# Tuning a minibinder against the histidine kinase TorS

The starting design was a 65-residue helical minibinder set against the hybrid sensory histidine kinase TorS from Gemmataceae, or possibly one domain of it. Every structure and binding outcome here was predicted by computer, and none was measured.

Target sequence: MSEAPGVLLIDPDPVERDRLRRELEERGWRVCVAEDAAAAVRLCEERPAEFRAAVVDLQLPGLQGARVLAGLGAVAPALARVAMSAGLAPYSVAAFRRLTRTPLLAKPVHAADLDSVLGELVAATV

Starting binder: SLTQKEKEEKEDEQLESAFVYAVSAPEYSEEEKELARQGIEAYEKKDRKRIFEVVEEFLEYQDSQ

Predicted starting complex, target first:
């Protein structure tokens, strides 16, 4: 009953967060939300087996997007990470992807695109 | 809609996020982490030209490995 893969969603916009959570749950994901970097890192430290992936909005207030990426990299290096951001410029998108080796999706994020990316990352461990 | 300055700030923030990730993640070499620290410093000083130079140096280093 609880074998659905767990995804941690970090997004400061409650409307976007609720929409993405709902739509991902309809597609079979078990979604936990975190409001900021500290909460996300704490969840991964306390429940290391619960999450297969984290979806991070880079535009968290106070540079928290960068902090979540850094913190998750340190405490959960095997956790798949997907970034979301608005206002993407082609150069910075290409540079981000190359420097971080992290998928980056343009907001507004379609749940189907996110589901596809998450599915690829999680399927590698069956 | 964003002004030109606002678009540039978002671009710089995205690049800074990449540098912060590289400093913290264990898979990066000390050379890469040092370049990333220089990128973070450039962002803090609002030196756009230096930010882009560091990105290119980082990518050139990776291509040479």
């Amino acid at each position: 009953m609880s074998e659905a893969p767990g995804v941690l969603l970090i997004d400061p916009d409650p409307v976007e967060r609720d929409r993405l959570r709902r739509e991902l749950e309809e597609r079979g994901w078990r979604v936990c939300v975190a409001e900021d970097a500290a909460a996300a890192v704490r969840l991964c430290e306390e429940r290391p087996a619960e999450f297969r992936a984290a979806v991070v909005d880079l535009q968290l207030p106070g540079l928290q997007g960068a902090r979540v990426l850094a913190g998750l990299g340190a405490v959960a290096p095997a956790l798949a990470r997907v970034a979301m951001s608005a206002g993407l410029a082609p150069y910075s998108v290409a540079a981000f992807r190359r420097l971080t080796r992290t998928p980056l999706l343009a907001k507004p994020v379609h749940a189907a695109d996110l589901d596809s990316v998450l599915g690829e990352l999680v399927a590698a461990t069956v | 809609s964003l002004t030109q300055k606002e678009k540039e700030e978002k671009e710089d923030e995205q690049l800074e996020s990449a540098f912060v990730y590289a400093v913290s993640a264990p898979e990066y070499s000390e050379e890469e982490k040092e370049l990333a620290r220089q990128g973070i410093e450039a962002y803090e000083k609002k030196d756009r030209k230096r930010i882009f130079e560091v990105v290119e140096e980082f990518l050139e280093y990776q291509d040479s490995q």

The binder met the target mainly through its first and third helices. Along the first, Gln14 hydrogen-bonded to target Ser85 and Ser92, Ala18 lay against target Phe96 and Leu99, and Tyr21 reached target Leu69, Arg81 and Thr100. The third helix covered target Tyr91, Arg98 and Leu99, while the binder's loop residue Tyr28 bonded to the backbone of that same leucine.

All mutations are in the binder, and each trial was built on and compared with the best design so far.

## Trial 1

Y21D, Y28N and D63S brought a large predicted loss. The variant could not be placed reliably on the target. It gave up both tyrosine rings and the salt bridge from Asp63 to target Arg98, and any of these could have mattered.

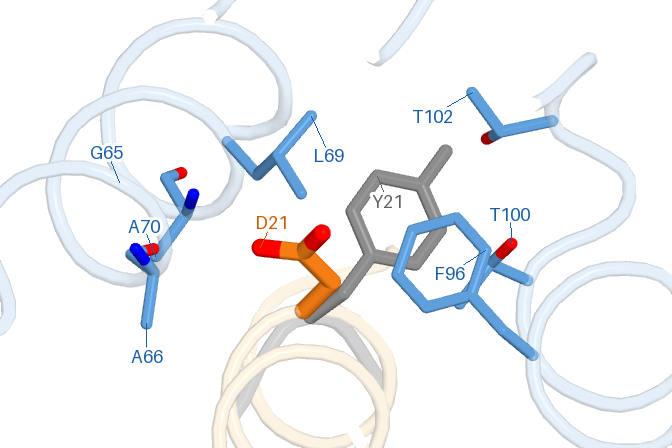
Y21D overlaid on the earlier pose near target Leu69, Phe96 and Thr100, with the old side chain gray, the new one orange and target residues blue. These views use one predicted model apiece and draw its polar contacts as dashes; a bond that most other predictions lack is treated as absent in the text.

## Trial 2

L15T, Y21H and E32Y produced a large predicted loss, with no dependable pose. Leu15 had touched target Ser92, and Glu32 had only grazed target Arg101. Histidine keeps a ring at 21 but is shorter than tyrosine, so it may not span target Leu69 and Arg81.

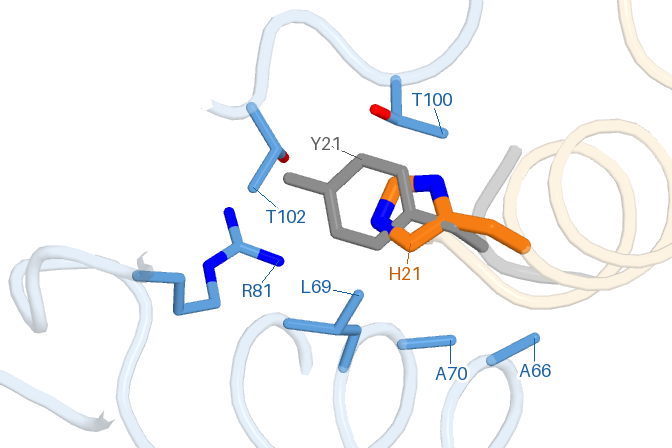
Y21H beside target Leu69, Arg81 and Thr100.

## Trial 3

With K10D, E11L and E16I, predicted binding was essentially unchanged. Asp10 and Leu11 made no lasting contact, whereas Glu11 had rested on target Ala89 and Ser92. Ile16 took over the contact with target Leu63. The contacts of Glu11 seemed dispensable in this design.

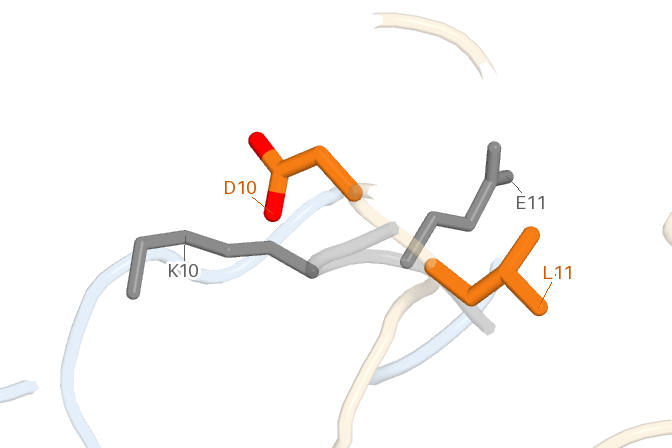
E11L and K10D, with the old binder laid onto the new pose and no target residue close enough to draw.

## Trial 4

F52Y, V55D and E56Q left the prediction about level. All three positions stayed in touch with target Tyr91, and Asp55 added a hydrogen bond to it. Asp55 also formed a salt bridge with target Arg98 while Asp63 lost its own, so one acid may simply have replaced another.

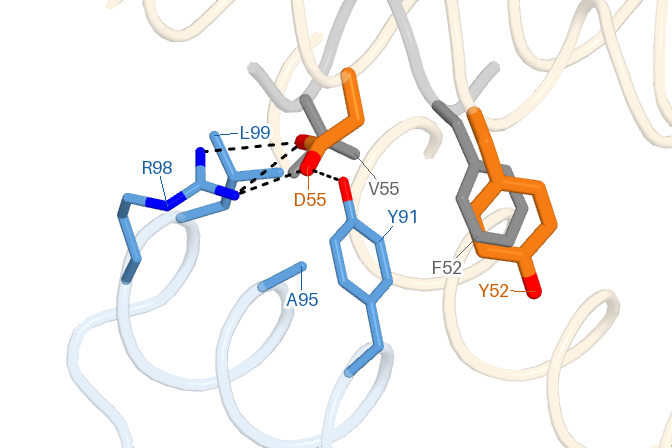
V55D and F52Y near target Tyr91, Ala95, Arg98 and Leu99.

## Trial 5

A large predicted loss followed E16K, S17G and Q62W. The binding position became uncertain. Lys16 put a positive charge where the binder had met target Leu63, and glycine tends to destabilize helices. Tryptophan also added bulk where Gln62 had just skimmed target Arg98, Leu99 and Arg101.

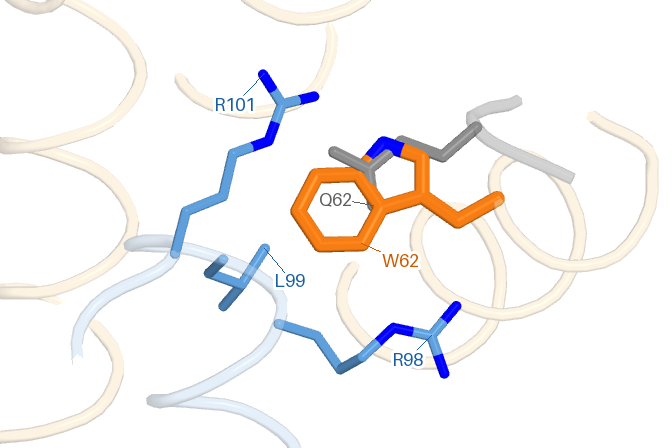
Q62W beside target Arg98, Leu99 and Arg101.

## Trial 6

Q14K, E16R and Y28W gave a large predicted loss and no trustworthy complex. Lysine may not reproduce the hydrogen bonds from Gln14 to the target serines, and tryptophan lacks the hydroxyl of Tyr28. Position 16 again became positive, though its share of the loss is unknown.

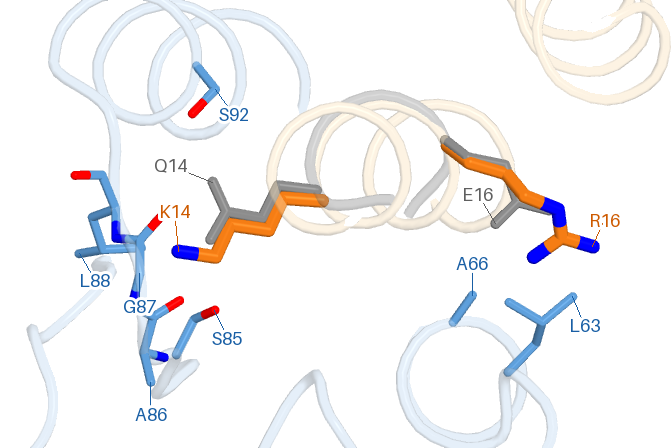
Q14K and E16R overlaid on the earlier pose near target Leu63, Ser85 and Ser92.

## Trial 7

The pair V55R and L59Q caused a large predicted loss, leaving the pose unresolved. Val55 had leaned on target Tyr91, and Leu59 on target Arg98 and Leu99. Arg55 might be repelled by that arginine, while glutamine would offer the target's leucine a less greasy partner.

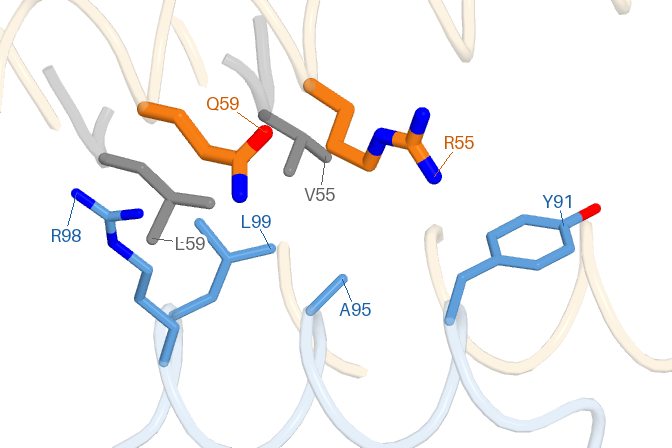
V55R and L59Q near target Tyr91, Arg98 and Leu99.

## Trial 8

Q14Y, E16M and V55L led to a predicted loss. No convincing pose emerged. Methionine and leucine look like reasonable neighbors for target Leu63 and Tyr91, whereas a rigid ring at 14 might fit poorly near target Ser85, but the cause remains open.

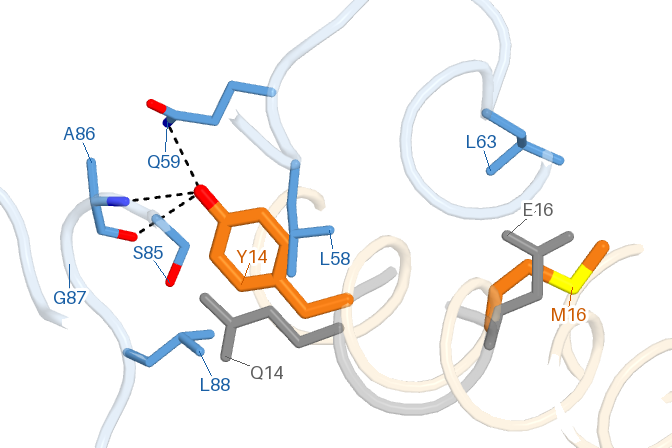
Q14Y and E16M near target Leu63, Ser85 and Leu88.

## Trial 9

E16Y, V55I and Q62R delivered a large predicted gain, and the variant became the best design so far. Tyr16 kept the contact with target Leu63, now using a broad ring. Ile55 preserved valine's branched shape and reached beyond target Tyr91 to Ala95 and Leu99.

Arg62 hydrogen-bonded to the backbone of target Arg98 and Leu99, despite the like charge of target Arg101 nearby. Those residues end a helix, where exposed carbonyls suit an arginine. Each mutation plausibly helped, but none was tested alone.

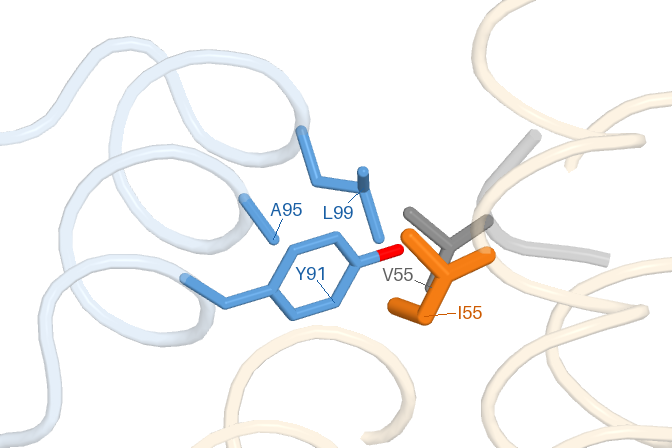
V55I beside target Tyr91, Ala95 and Leu99.

## Trial 10

Q14W and L59W resulted in a large predicted loss, with no reliable placement. Gln14 had been bonding to both target serines and the backbone of target Ala86 and Gly87, while Leu59 lay against target Arg98 and Leu99. Tryptophan may be too bulky for either site.

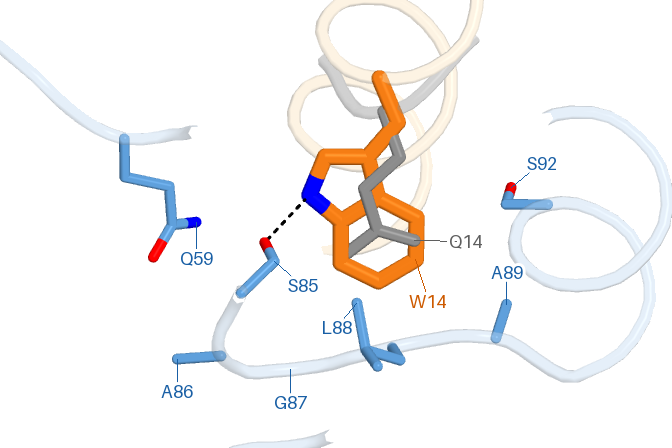
Q14W near target Ser85, Ala86, Gly87 and Ser92.

## Trial 11

For E13L, A18S and V20A, the outcome was a predicted loss. Position 13 shifted from target Leu63 to Gln59. Ser18 traded alanine's nonpolar contacts with target Phe96 and Leu99 for a backbone hydrogen bond, and Ala20 hardly reached target Ala66. Tyr21 also lost its bond to target Arg81. Thinner hydrophobic contact is a likely explanation.

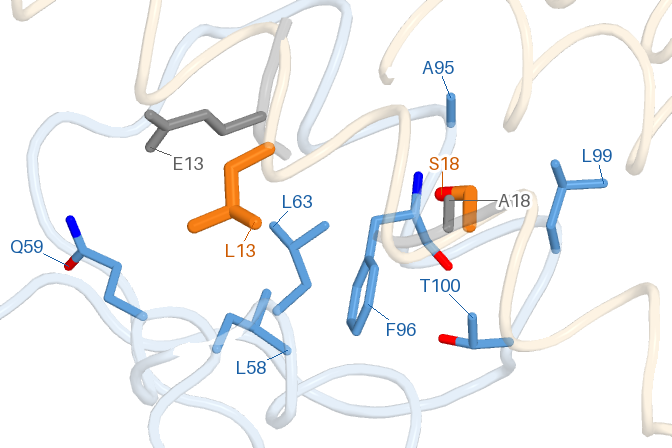
A18S and E13L near target Gln59, Leu63, Phe96 and Leu99.

## Trial 12

I40V and E56Y yielded a predicted gain and were carried forward. Position 40 had no stable target contact before or after, and Tyr56 only brushed target Tyr91, as Glu56 had by then. Elsewhere, Glu11 gained hydrogen bonds to target Ala89 and Ser92, while Gln14 lost its bond to that serine. The mutated residues' own contacts do not explain the gain.

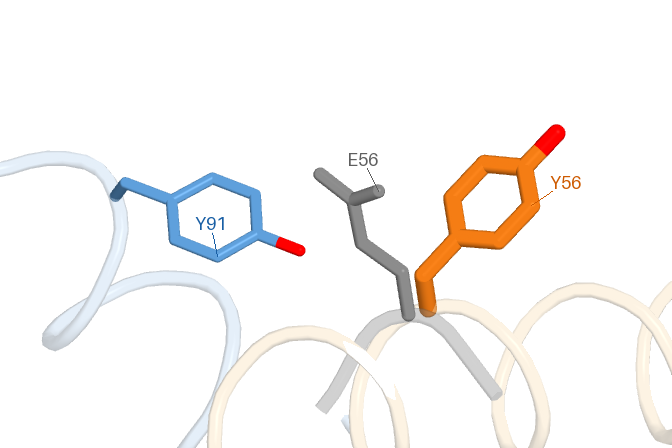
E56Y beside target Tyr91.

## Trial 13

E11G and A18L came with a large predicted loss, and the pose was no longer well defined. Glycine removed the side chain that met target Leu88, Ala89 and Ser92. Leucine may have crowded target Phe96 and Leu99. Together with the serine variant, this suggests that position 18 prefers something small and nonpolar.

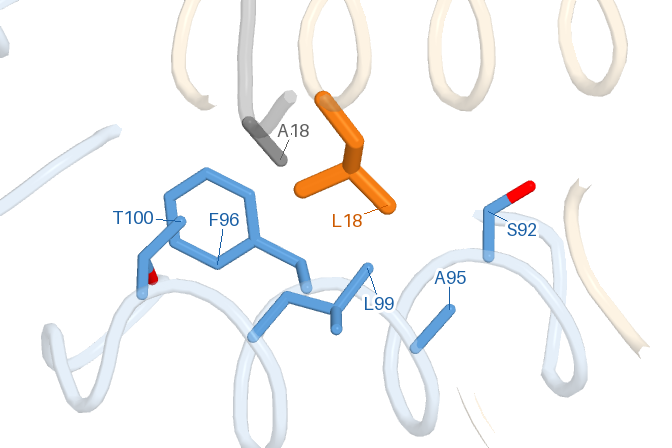
A18L near target Ala95, Phe96 and Leu99.

## Trial 14

S24D, F52I and I55A registered a large predicted loss. No clear binding mode remained. Ser24 had been marginal, just reaching target Ala70, but Phe52 and Ile55 had both covered target Tyr91. Shrinking them together probably left that ring poorly supported.

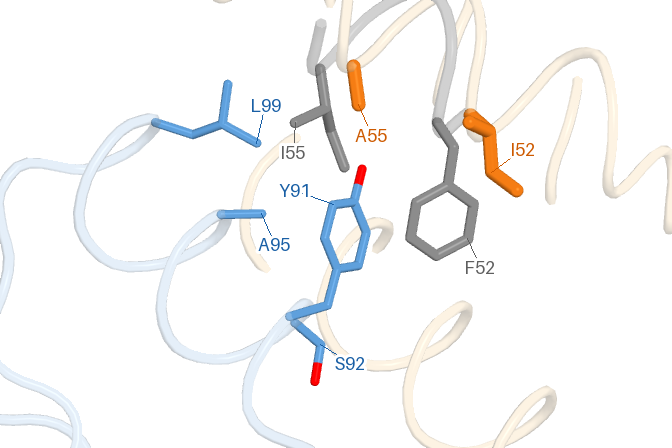
I55A and F52I near target Tyr91, Ala95 and Leu99.

## Trial 15

Another set, E13L, F52S and D63Y, gave a large predicted loss without a credible pose. Glu13 had touched target Leu63. The other mutations removed the ring beside target Tyr91 and the acid paired with target Arg98, so there were several possible causes.

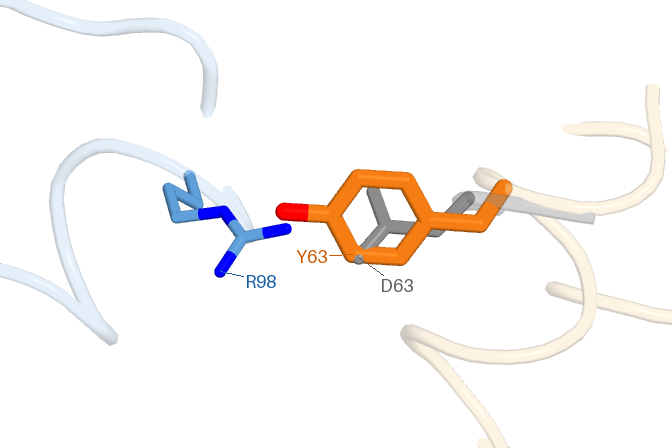
D63Y overlaid on the earlier pose beside target Arg98.

## Trial 16

Q14D, Y21S and Q65R showed a large predicted loss. Asp14 retained glutamine's contacts and added a hydrogen bond to target Gln59, while position 65 stayed clear of the target. Ser21 lost target Leu69 and Arg81 and scarcely reached Thr100. That makes the missing tyrosine the leading suspect, although Arg62 also lost a backbone bond.

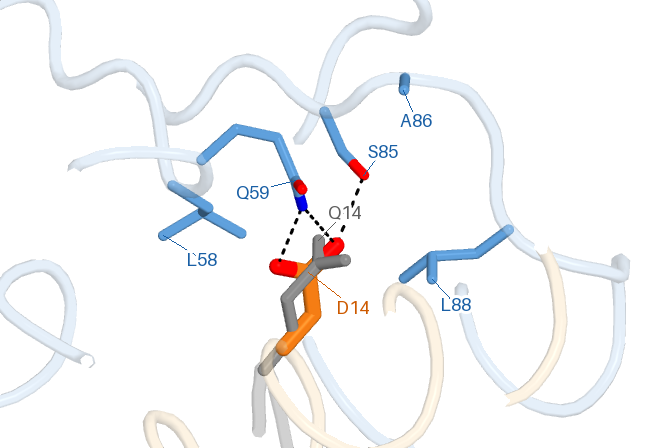
Q14D near target Leu58, Gln59, Ser85 and Leu88.

## Trial 17

Q14V and I55V made little predicted difference, so neither was kept. Val14 gave up the hydrogen bond to target Ser85 and settled against target Ser92 and Phe96. Val55 only grazed its neighbors, and Glu11 lost its hydrogen bonds. New nonpolar contact at 14 may have compensated, or the lost interactions may have contributed little.

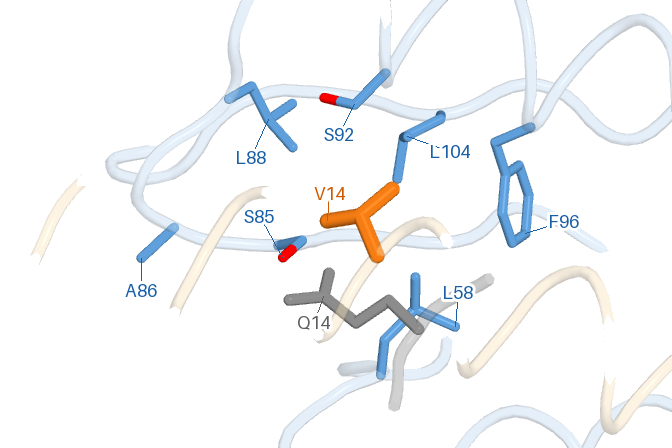
Q14V near target Ser85, Ser92 and Phe96.

## Trial 18

With S17N, Y28F and I55M came a large predicted loss. Asn17 touched target Leu58 and Phe96 but lost serine's bond to the backbone of target Ala66. Phe28, lacking a hydroxyl, no longer bonded to target Leu99 and moved to Thr100. Met55 exchanged target Ala95 for Leu99. The lost backbone bonds, including one from Glu11, may explain the decline.

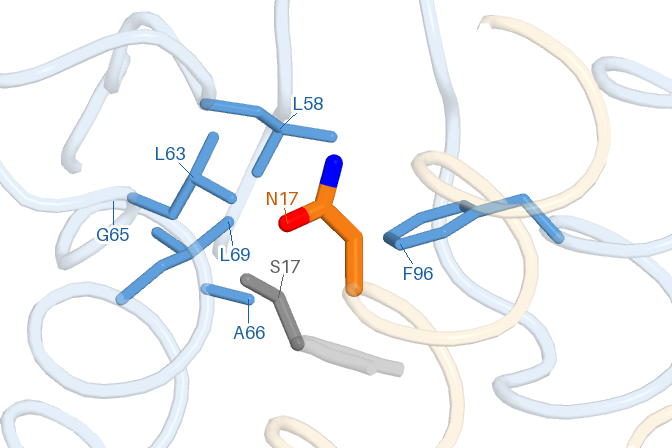
S17N near target Leu58, Ala66 and Phe96.

## Trial 19

E11N, E27W and Y43F returned a predicted loss. Asn11 kept glutamate's hydrogen bonds and added one to the backbone of target Leu88. Trp27 found target Gly73, and Phe43 stayed on target Leu63. However, Ile55 slipped off target Tyr91, and Tyr28 off target Arg101. The contacts offer no clear verdict on why.

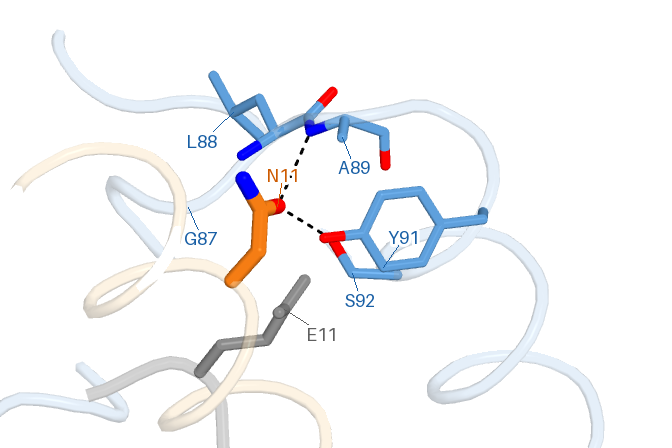
E11N near target Leu88, Ala89 and Ser92.

## What this target wants from a binder

The best design overall came from trial 12, combining E16Y, V55I and Q62R with I40V and E56Y. It showed a large predicted gain over the start, and its interface was modelled with confidence.

Final binder: SLTQKEKEEKEDEQLYSAFVYAVSAPEYSEEEKELARQGVEAYEKKDRKRIFEVIYEFLEYRDSQ

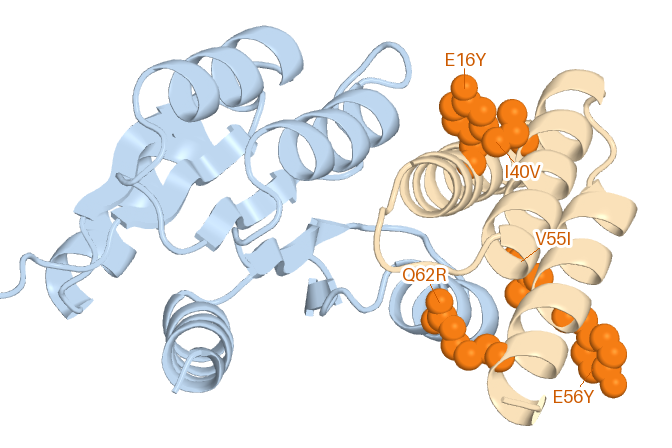
The final complex, with the target pale blue, the binder pale orange and side chains changed from the start as orange spheres.

Because mutations came in groups, individual preferences are inferences. The predictions favor tyrosine at binder positions 21 and 28, pairing ring contact with hydrogen bonds to target Arg81 and the Leu99 backbone. Every variant replacing either showed a large predicted loss. Between them and the target's Ala66 and Phe96, the neighboring binder positions favor small residues: serine at 17 and alanine at 18.

On the binder's third helix, the predictions favor an aromatic at 52 and isoleucine or valine at 55 beside target Tyr91, although aspartate at 55 was tolerated in one combination. Around target Arg98, they favor leucine at 59, an arginine at 62 to bond with the backbone, and an acid such as Asp63. Tyrosine at binder position 16 appears to suit target Leu63.

Binder positions 11 and 14 allowed some variation. The predictions argue against large aromatics at 14, positive charge at 16, glycine at 11 or 17, and giving up established backbone bonds or nonpolar contacts merely to add new contacts elsewhere.